The starting design was a 65-residue minibinder directed at a DP-EP family protein from Shewanella.

Starting binder: MKEYLDHVEVEFLLKDISRNDEALFELAYDYARARGIEVDEDPDKRAAQPMPGGIRIVVYLPKKQ

Target: MDTYTFDVKVIVDSNSVPVFNYYAPGSDKPLTSEERVVTITGPSIIFYKLIETEFSPAGLKFVGAGFKTPFDGVIENVYVSDNGDTLVLEDLCVDTGTSNFQLLLKTTENNLTLMSPDPQVINKKK

Backbone model:
């Protein structure tokens, strides 16, 4: 079983527009959109770890993954850690294809929903 | 349906819905409209969140100008 991990930083700019940046674990260099694409050939687990910054909304937590095409035949098991700082997707890689999803988060103080503006992409190849 | 500061959540049991993506979002829009709640119908302002035995539809409320 293969494991993939991304650190995620979320900043809301002066116009209240969320900005999501993704990193390899322990890196401070933002990944490009191509570097964020996960290609799997077998059962895999994907972790997104929320990294708190001074510019992040207060009390930001993952609530899950959001899909534009929930019935495309790619059903993933989605978990959120008890403290809300880790989003986990399990993919059994049963079918080939591409899965697209957004990270869903809420803030504690404002009960606001944040969706990652660019979808995360999983390519399944056998 | 739950209404929050910037969005609504509409939950459906999988046994009660057709497995058609656009029909599902339209059902959520219809649910909100029936209750007098205007939502942002931009496809980029919505998402389907899988839940055990069901699905939660998240839709943003329109921005205030």
């Amino acid at each position: 079983m293969d494991t993939y991990t991304f650190d995620v930083k979320v900043i809301v700019d002066s116009n209240s527009v969320p900005v999501f940046n993704y990193y390899a674990p322990g890196s401070d260099k933002p990944l490009t959109s191509e570097e964020r694409v996960v290609t799997i050939t077998g059962p895999s687990i994907i972790f997104y770890k929320l990294i708190e910054t001074e510019f992040s909304p207060a009390g930001l937590k993952f609530v899950g993954a959001g899909f534009k095409t929930p019935f495309d035949g790619v059903i993933e098991n989605v978990y959120v850690s008890d403290n809300g700082d880790t989003l986990v997707l399990e993919d059994l890689c049963v079918d080939t294809g591409t899965s697209n999803f957004q990270l869903l988060l809420k803030t504690t103080e404002n009960n606001l929903t944040l969706m990652s503006p660019d979808p995360q992409v999983i390519n399944k190849k056998k | 349906m739950k209404e929050y500061l910037d969005h609504v959540e509409v939950e459906f049991l999988l046994k009660d819905i057709s497995r058609n993506d656009e029909a599902l979002f339209e059902l959520a829009y219809d649910y909100a409209r029936a209750r007098g709640i205007e939502v942002d119908e931009d496809p980029d302002k919505r998402a389907a969140q899988p839940m055990p035995g069901g699905i939660r539809i998240v839709v943003y409320l329109p921005k205030k100008q």

All structures here were modelled, so every effect on binding is a prediction, not a measurement.

The binder's second strand lay along a target strand, with binder A48 and target F67 hydrogen-bonded backbone to backbone. On one side, the binder's helix met the target's T69, P70 and F71 loop. On the other, its N-terminal loop and its first and third strands reached the target stretch from N110 to M115. Below, residues are the binder's unless assigned to the target, and the parent is the best design so far.

## Trial 1: D6N

D6, in the N-terminal loop, rested on target L112 and hydrogen-bonded to the backbone of target T113. Relative to the parent, D6N seemed to leave predicted complex formation unaffected, and it was not kept. N6 made both contacts, suggesting that neither needed the charge.

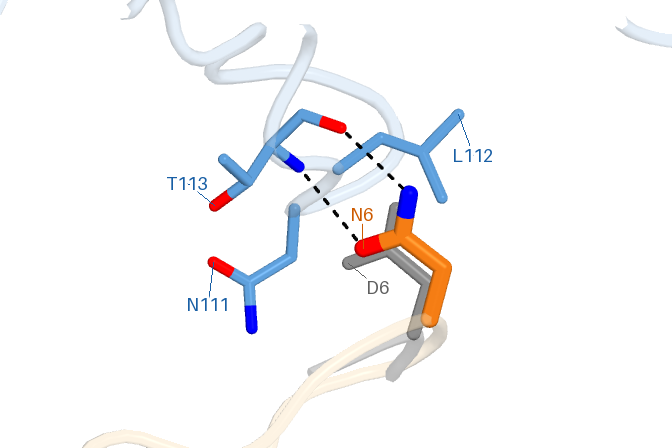
D6N near target N111, L112 and T113, with the old side chain gray, the new one orange and target residues blue. Dashes in these pictures mark polar contacts in a single prediction; only those that persist from model to model count as bonds in the text.

## Trial 2: F25E

F25, on the helix, lay against target K68. The predicted effect of F25E on binding was strongly unfavorable. The variant had no reliable bound pose. Although glutamate might pair with lysine, the ring's nonpolar packing probably mattered more.

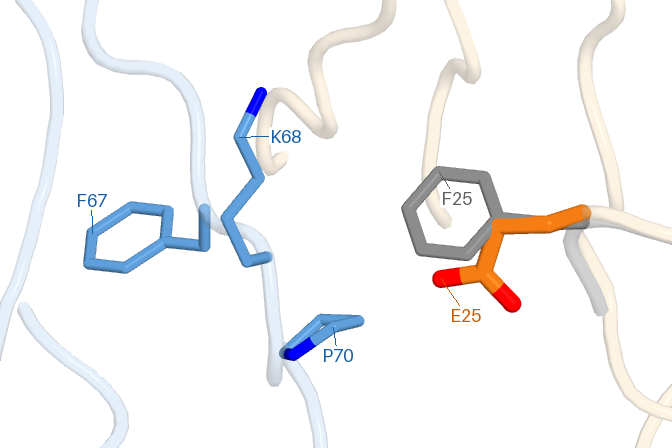
F25E laid onto the parent's pose, near target F67, K68 and P70.

## Trial 3: D21L

D21, also on the helix, nestled against target T69, P70 and F71 and hydrogen-bonded to the F71 backbone. For D21L, the computed call was far worse. The binder could not be placed with confidence. Leucine's side chain cannot hydrogen-bond, and it may have fitted poorly against this stretch of backbone.

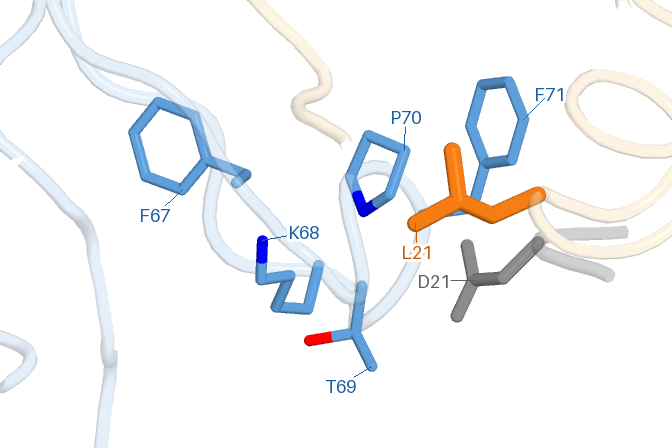
D21L laid onto the parent's pose, beside target F67 through F71.

## Trial 4: F25D+D44S+R46L

F25 leaned on target K68. In the loop before the second strand, D44 grazed target K68 and M115, while R46 hydrogen-bonded to that lysine through its own backbone. Together, the mutations were predicted to strongly disfavor complex formation. No dependable pose emerged. Replacing F25 with an acid may have been enough, as in trial 2, though the loop mutations could have contributed.

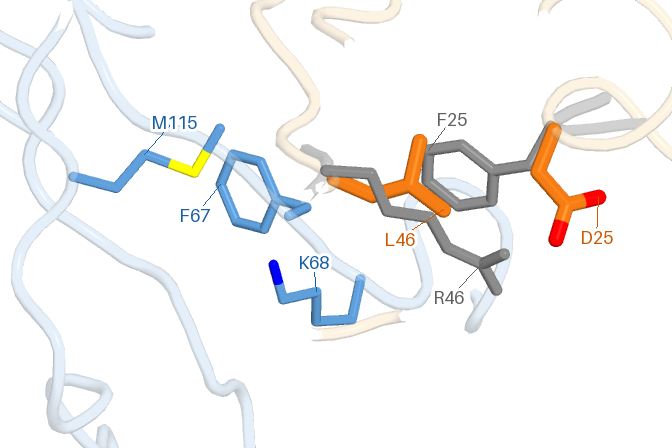
F25D+R46L overlaid on the parent's pose, with target F67, K68 and M115.

## Trial 5: S18D+D44A+A48L

Loop residue S18 brushed target F71, and D44 grazed target K68 and M115. A48 paired with target F67 and touched target P70. The modelled effect on binding was strongly unfavorable, and the bound arrangement was uncertain. Leucine at 48 may have crowded the strand pairing, but its effect was not isolated.

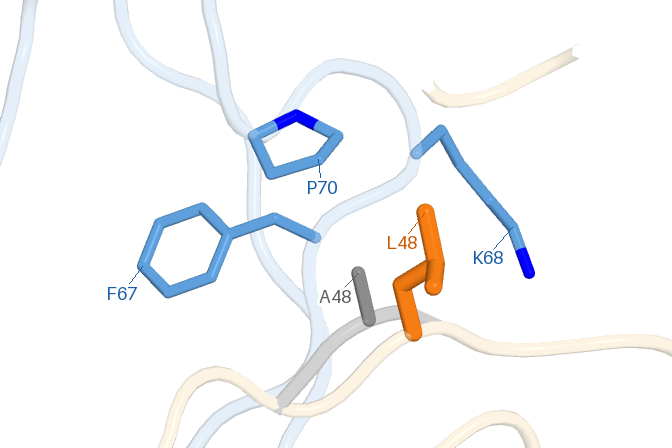
A48L overlaid on the parent's pose, with target F67, K68 and P70.

## Trial 6: Y4T+L5D+A47L

In the N-terminal loop, Y4 contacted target N111, and L5 target N110 and L112. On the second strand, A47 sat over target G66 and M115. The computed call was better, and this variant became the parent.

L47 met target G66, F67 and Q102, while T4 only skimmed target N111 and L112 and D5 had no lasting contact. L14, Q49 and I57 gained packing against target F71, A65 and P70, respectively. D6 and H7 lost their hydrogen bonds to target T113, and E9 its salt bridge to target K106. Leucine plausibly filled the space over a glycine, but the credit belongs to the three mutations together.

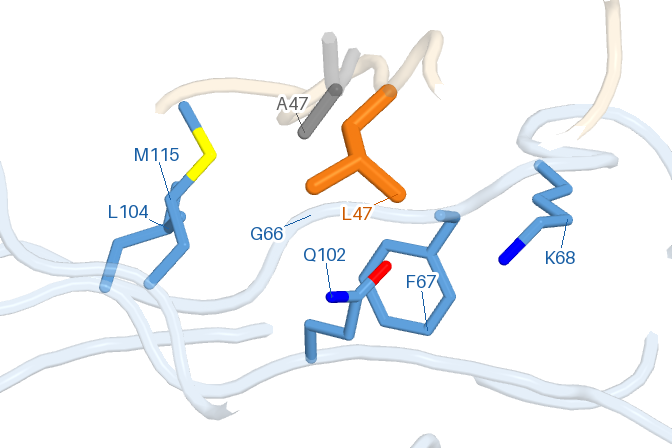
A47L among target G66, F67, Q102, L104 and M115.

## Trial 7: D21Y+L24W+R46E

D21 held the target's F71 loop, its helix neighbor L24 touched F71 itself, and R46 now just reached target F67 and K68. Relative to the new parent, this set seemed to strongly disfavor modelled complex formation. No convincing pose was found. Two large aromatics may have overfilled the space beside the loop, though the charge reversal at 46 could also have mattered.

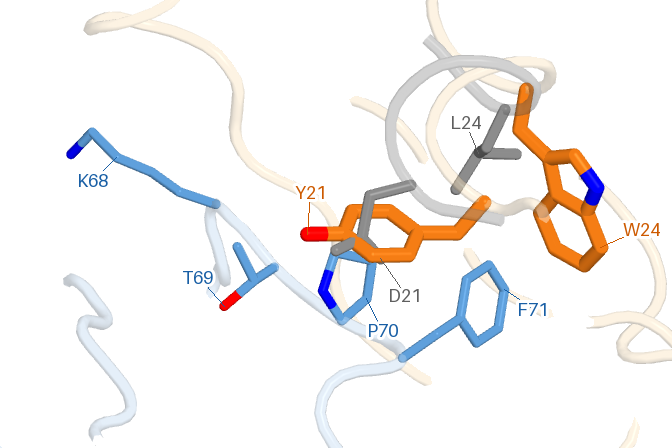
D21Y+L24W placed on the parent's pose, beside target K68 through F71.

## Trial 8: H7V+F25I+P52M

H7, on the first strand, lightly touched target T113, F25 now rested on target P70, and loop residue P52 brushed target V78. The predicted effect on binding was strongly unfavorable. With no trustworthy pose, contacts could not explain this, but losing the F25 ring was again a suspect.

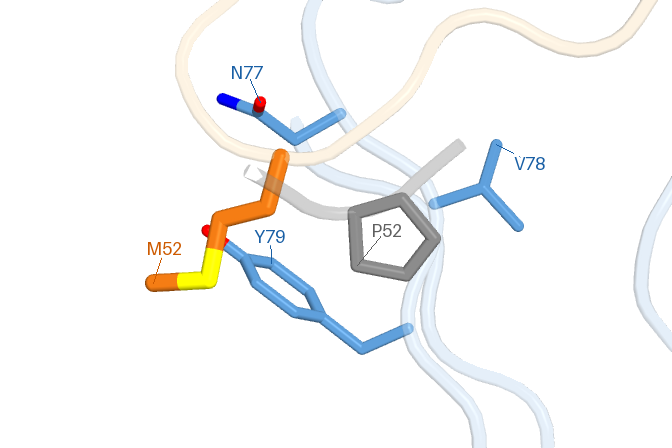
P52M near target N77, V78 and Y79.

## Trial 9: I17V

I17, in the loop before the helix, lay against target F71. The computed call was no real difference, and the parent stayed. The shorter valine hardly reached that residue, suggesting the contact contributed little.

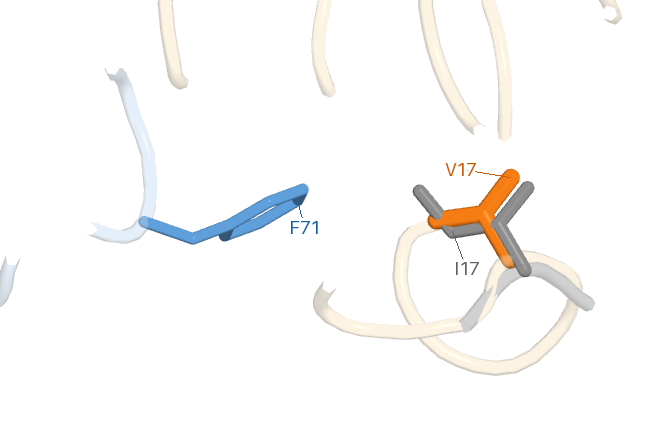
I17V beside target F71.

## Trial 10: Y31E+P50K

Y31, on the helix, had no persistent target contact, while P50, on the second strand, touched target F67. The pair was predicted to favor complex formation and was carried forward.

E31 stayed off the interface. K50 lay along target F71 and hydrogen-bonded to the backbone of target P70, and Q49 gained a hydrogen bond to the backbone of target A65. Lysine offers a nonpolar stem for a ring and an amine for a carbonyl, a plausible source of the gain, though Y31E was not tested separately.

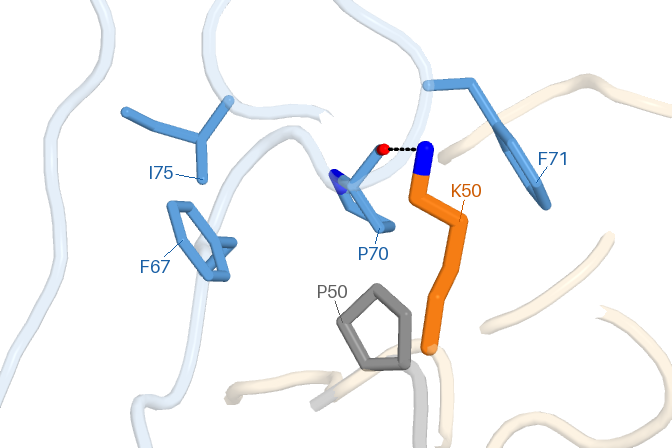
P50K with target F67, P70, F71 and I75.

## Trial 11: D21I+F25R+D44N

D21 was bonded to the target's F71 loop, F25 contacted target P70, and D44 grazed target K68. The computed effect on binding was strongly unfavorable, leaving no reliable pose. The helix mutations were the likelier causes, since both positions had been sensitive alone.

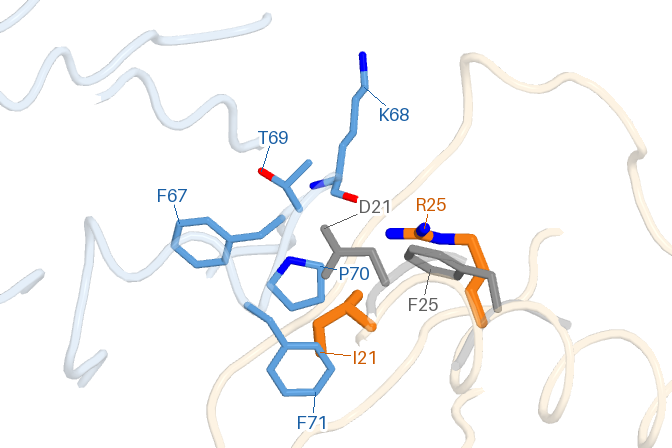
D21I+F25R laid onto the parent's pose, beside target F67 through F71.

## Trial 12: Q49E+K50I

Q49 covered target G64 and A65 and bonded to the A65 backbone. K50 engaged target P70 and F71. The predicted call was worse. E49 touched target A65 and L104, I50 only skimmed target P70 and F71, and both hydrogen bonds were gone. Neither new side chain can donate to a backbone carbonyl, which probably explains the decline.

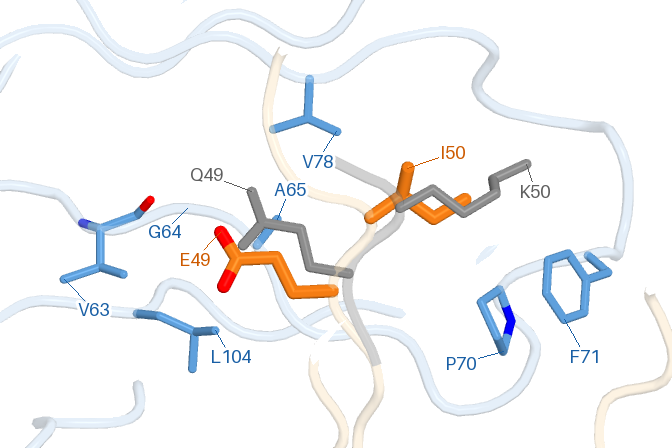
Q49E+K50I with target G64, A65, P70, F71 and L104.

## Trial 13: D21N+D44R

D21 sat against target T69, P70 and F71, and D44 was marginally in contact with target K68. The pair seemed to leave predicted complex formation about unchanged and was not adopted. N21 preserved the packing and the hydrogen bond, while the R44 backbone bonded to target K68. Position 21 apparently needed small size and polarity more than charge.

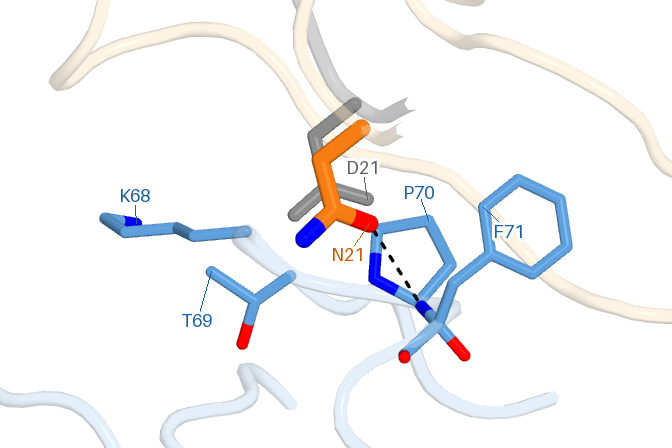
D21N beside target K68, T69, P70 and F71.

## Trial 14: D21W

This mutation replaced the same aspartate at the target's F71 loop. Its modelled effect on binding was strongly unfavorable. W21 kept the local contacts, including the hydrogen bond, and also reached target D72. However, Q49 and K50 lost their bonds to the target backbone, suggesting that the bulky ring disturbed the second strand's fit.

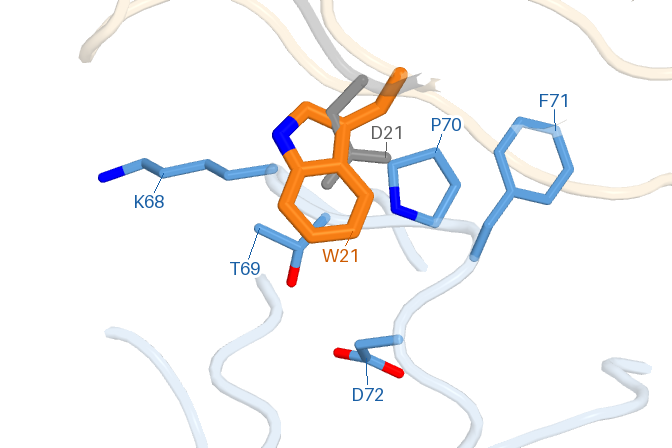
D21W beside target K68 through D72.

## Trial 15: D44Y+R46Y

Both loop residues made glancing contact with target K68, and R46 also with target F67. The computed call was far worse, and the binder's placement was uncertain. Such light contacts do not explain the loss, though two tyrosines might have reshaped the loop.

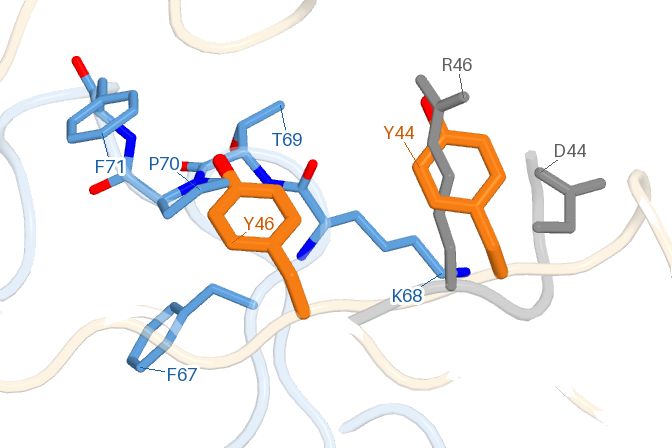
D44Y+R46Y overlaid on the parent's pose, near target F67 through F71.

## Trial 16: K2A+D21L

K2, near the N-terminus, brushed target N111, and D21 held the target's F71 loop. The pair was predicted to strongly disfavor complex formation. No dependable pose emerged, as with D21L alone in trial 3, so the leucine was probably sufficient.

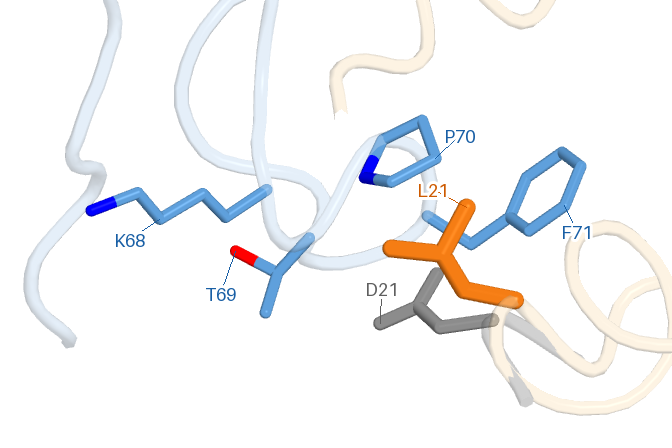
D21L placed on the parent's pose, beside target K68 through F71.

## Trial 17: D6N

In this parent, D6 only grazed target L112. For D6N, the computed call was far better, and the mutation was kept.

N6 settled against target L112 and hydrogen-bonded to the backbone of target T113. T4 gained packing with target N111 and a hydrogen bond to target T113, and D5 paired backbones with target N111. The same mutation had made no difference in trial 1, where D6 already made the contacts. With D5 now adjacent, removing a negative charge may have eased repulsion and let the loop lie down.

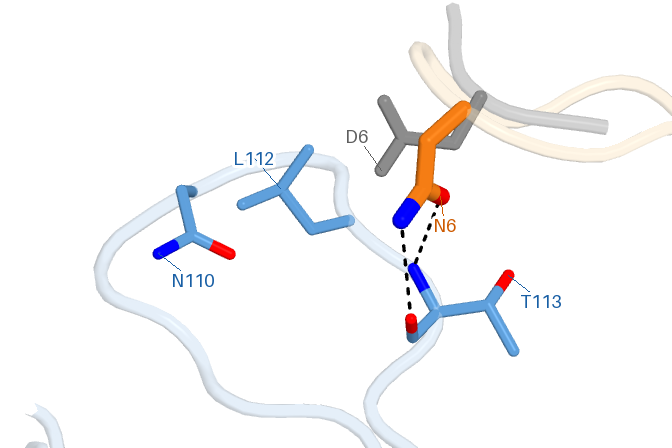
D6N near target N110, L112 and T113.

## The resulting design

The best design came from trial 17. It carried Y4T+L5D+D6N+Y31E+A47L+P50K and was predicted to bind far better than the start, with a confidently modelled interface.

Final binder: MKETDNHVEVEFLLKDISRNDEALFELAYDEARARGIEVDEDPDKRLAQKMPGGIRIVVYLPKKQ

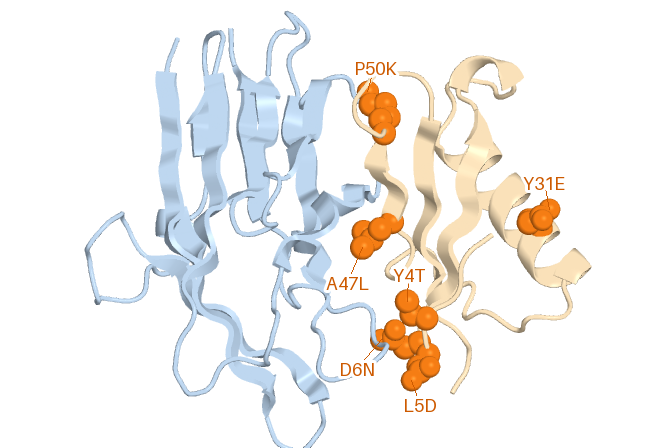
The final complex, with the target pale blue, the binder pale orange and side chains that differ from the start as orange spheres.

## What this target wants

The predictions favor a binder strand paired with target F67 through a small residue at 48. In the best combination, leucine at 47 covered target G66, glutamine at 49 bonded to the target backbone, and lysine at 50 lay along target F71. Around the target's P70 and F71, they favor aspartate or asparagine at 21 and phenylalanine at 25, with nonpolar support from L14, L24 and I57. Along target N111 to T113, they favor small hydrogen-bonding residues at 4 to 6, particularly a neutral asparagine at 6 when 5 is acidic.

The predictions argue against hydrophobic or bulky residues at 21, giving up the ring at 25, and removing both donors at 49 and 50. Enlarging 24 or 48 and replacing R46 also look risky, although those changes were tried only alongside others.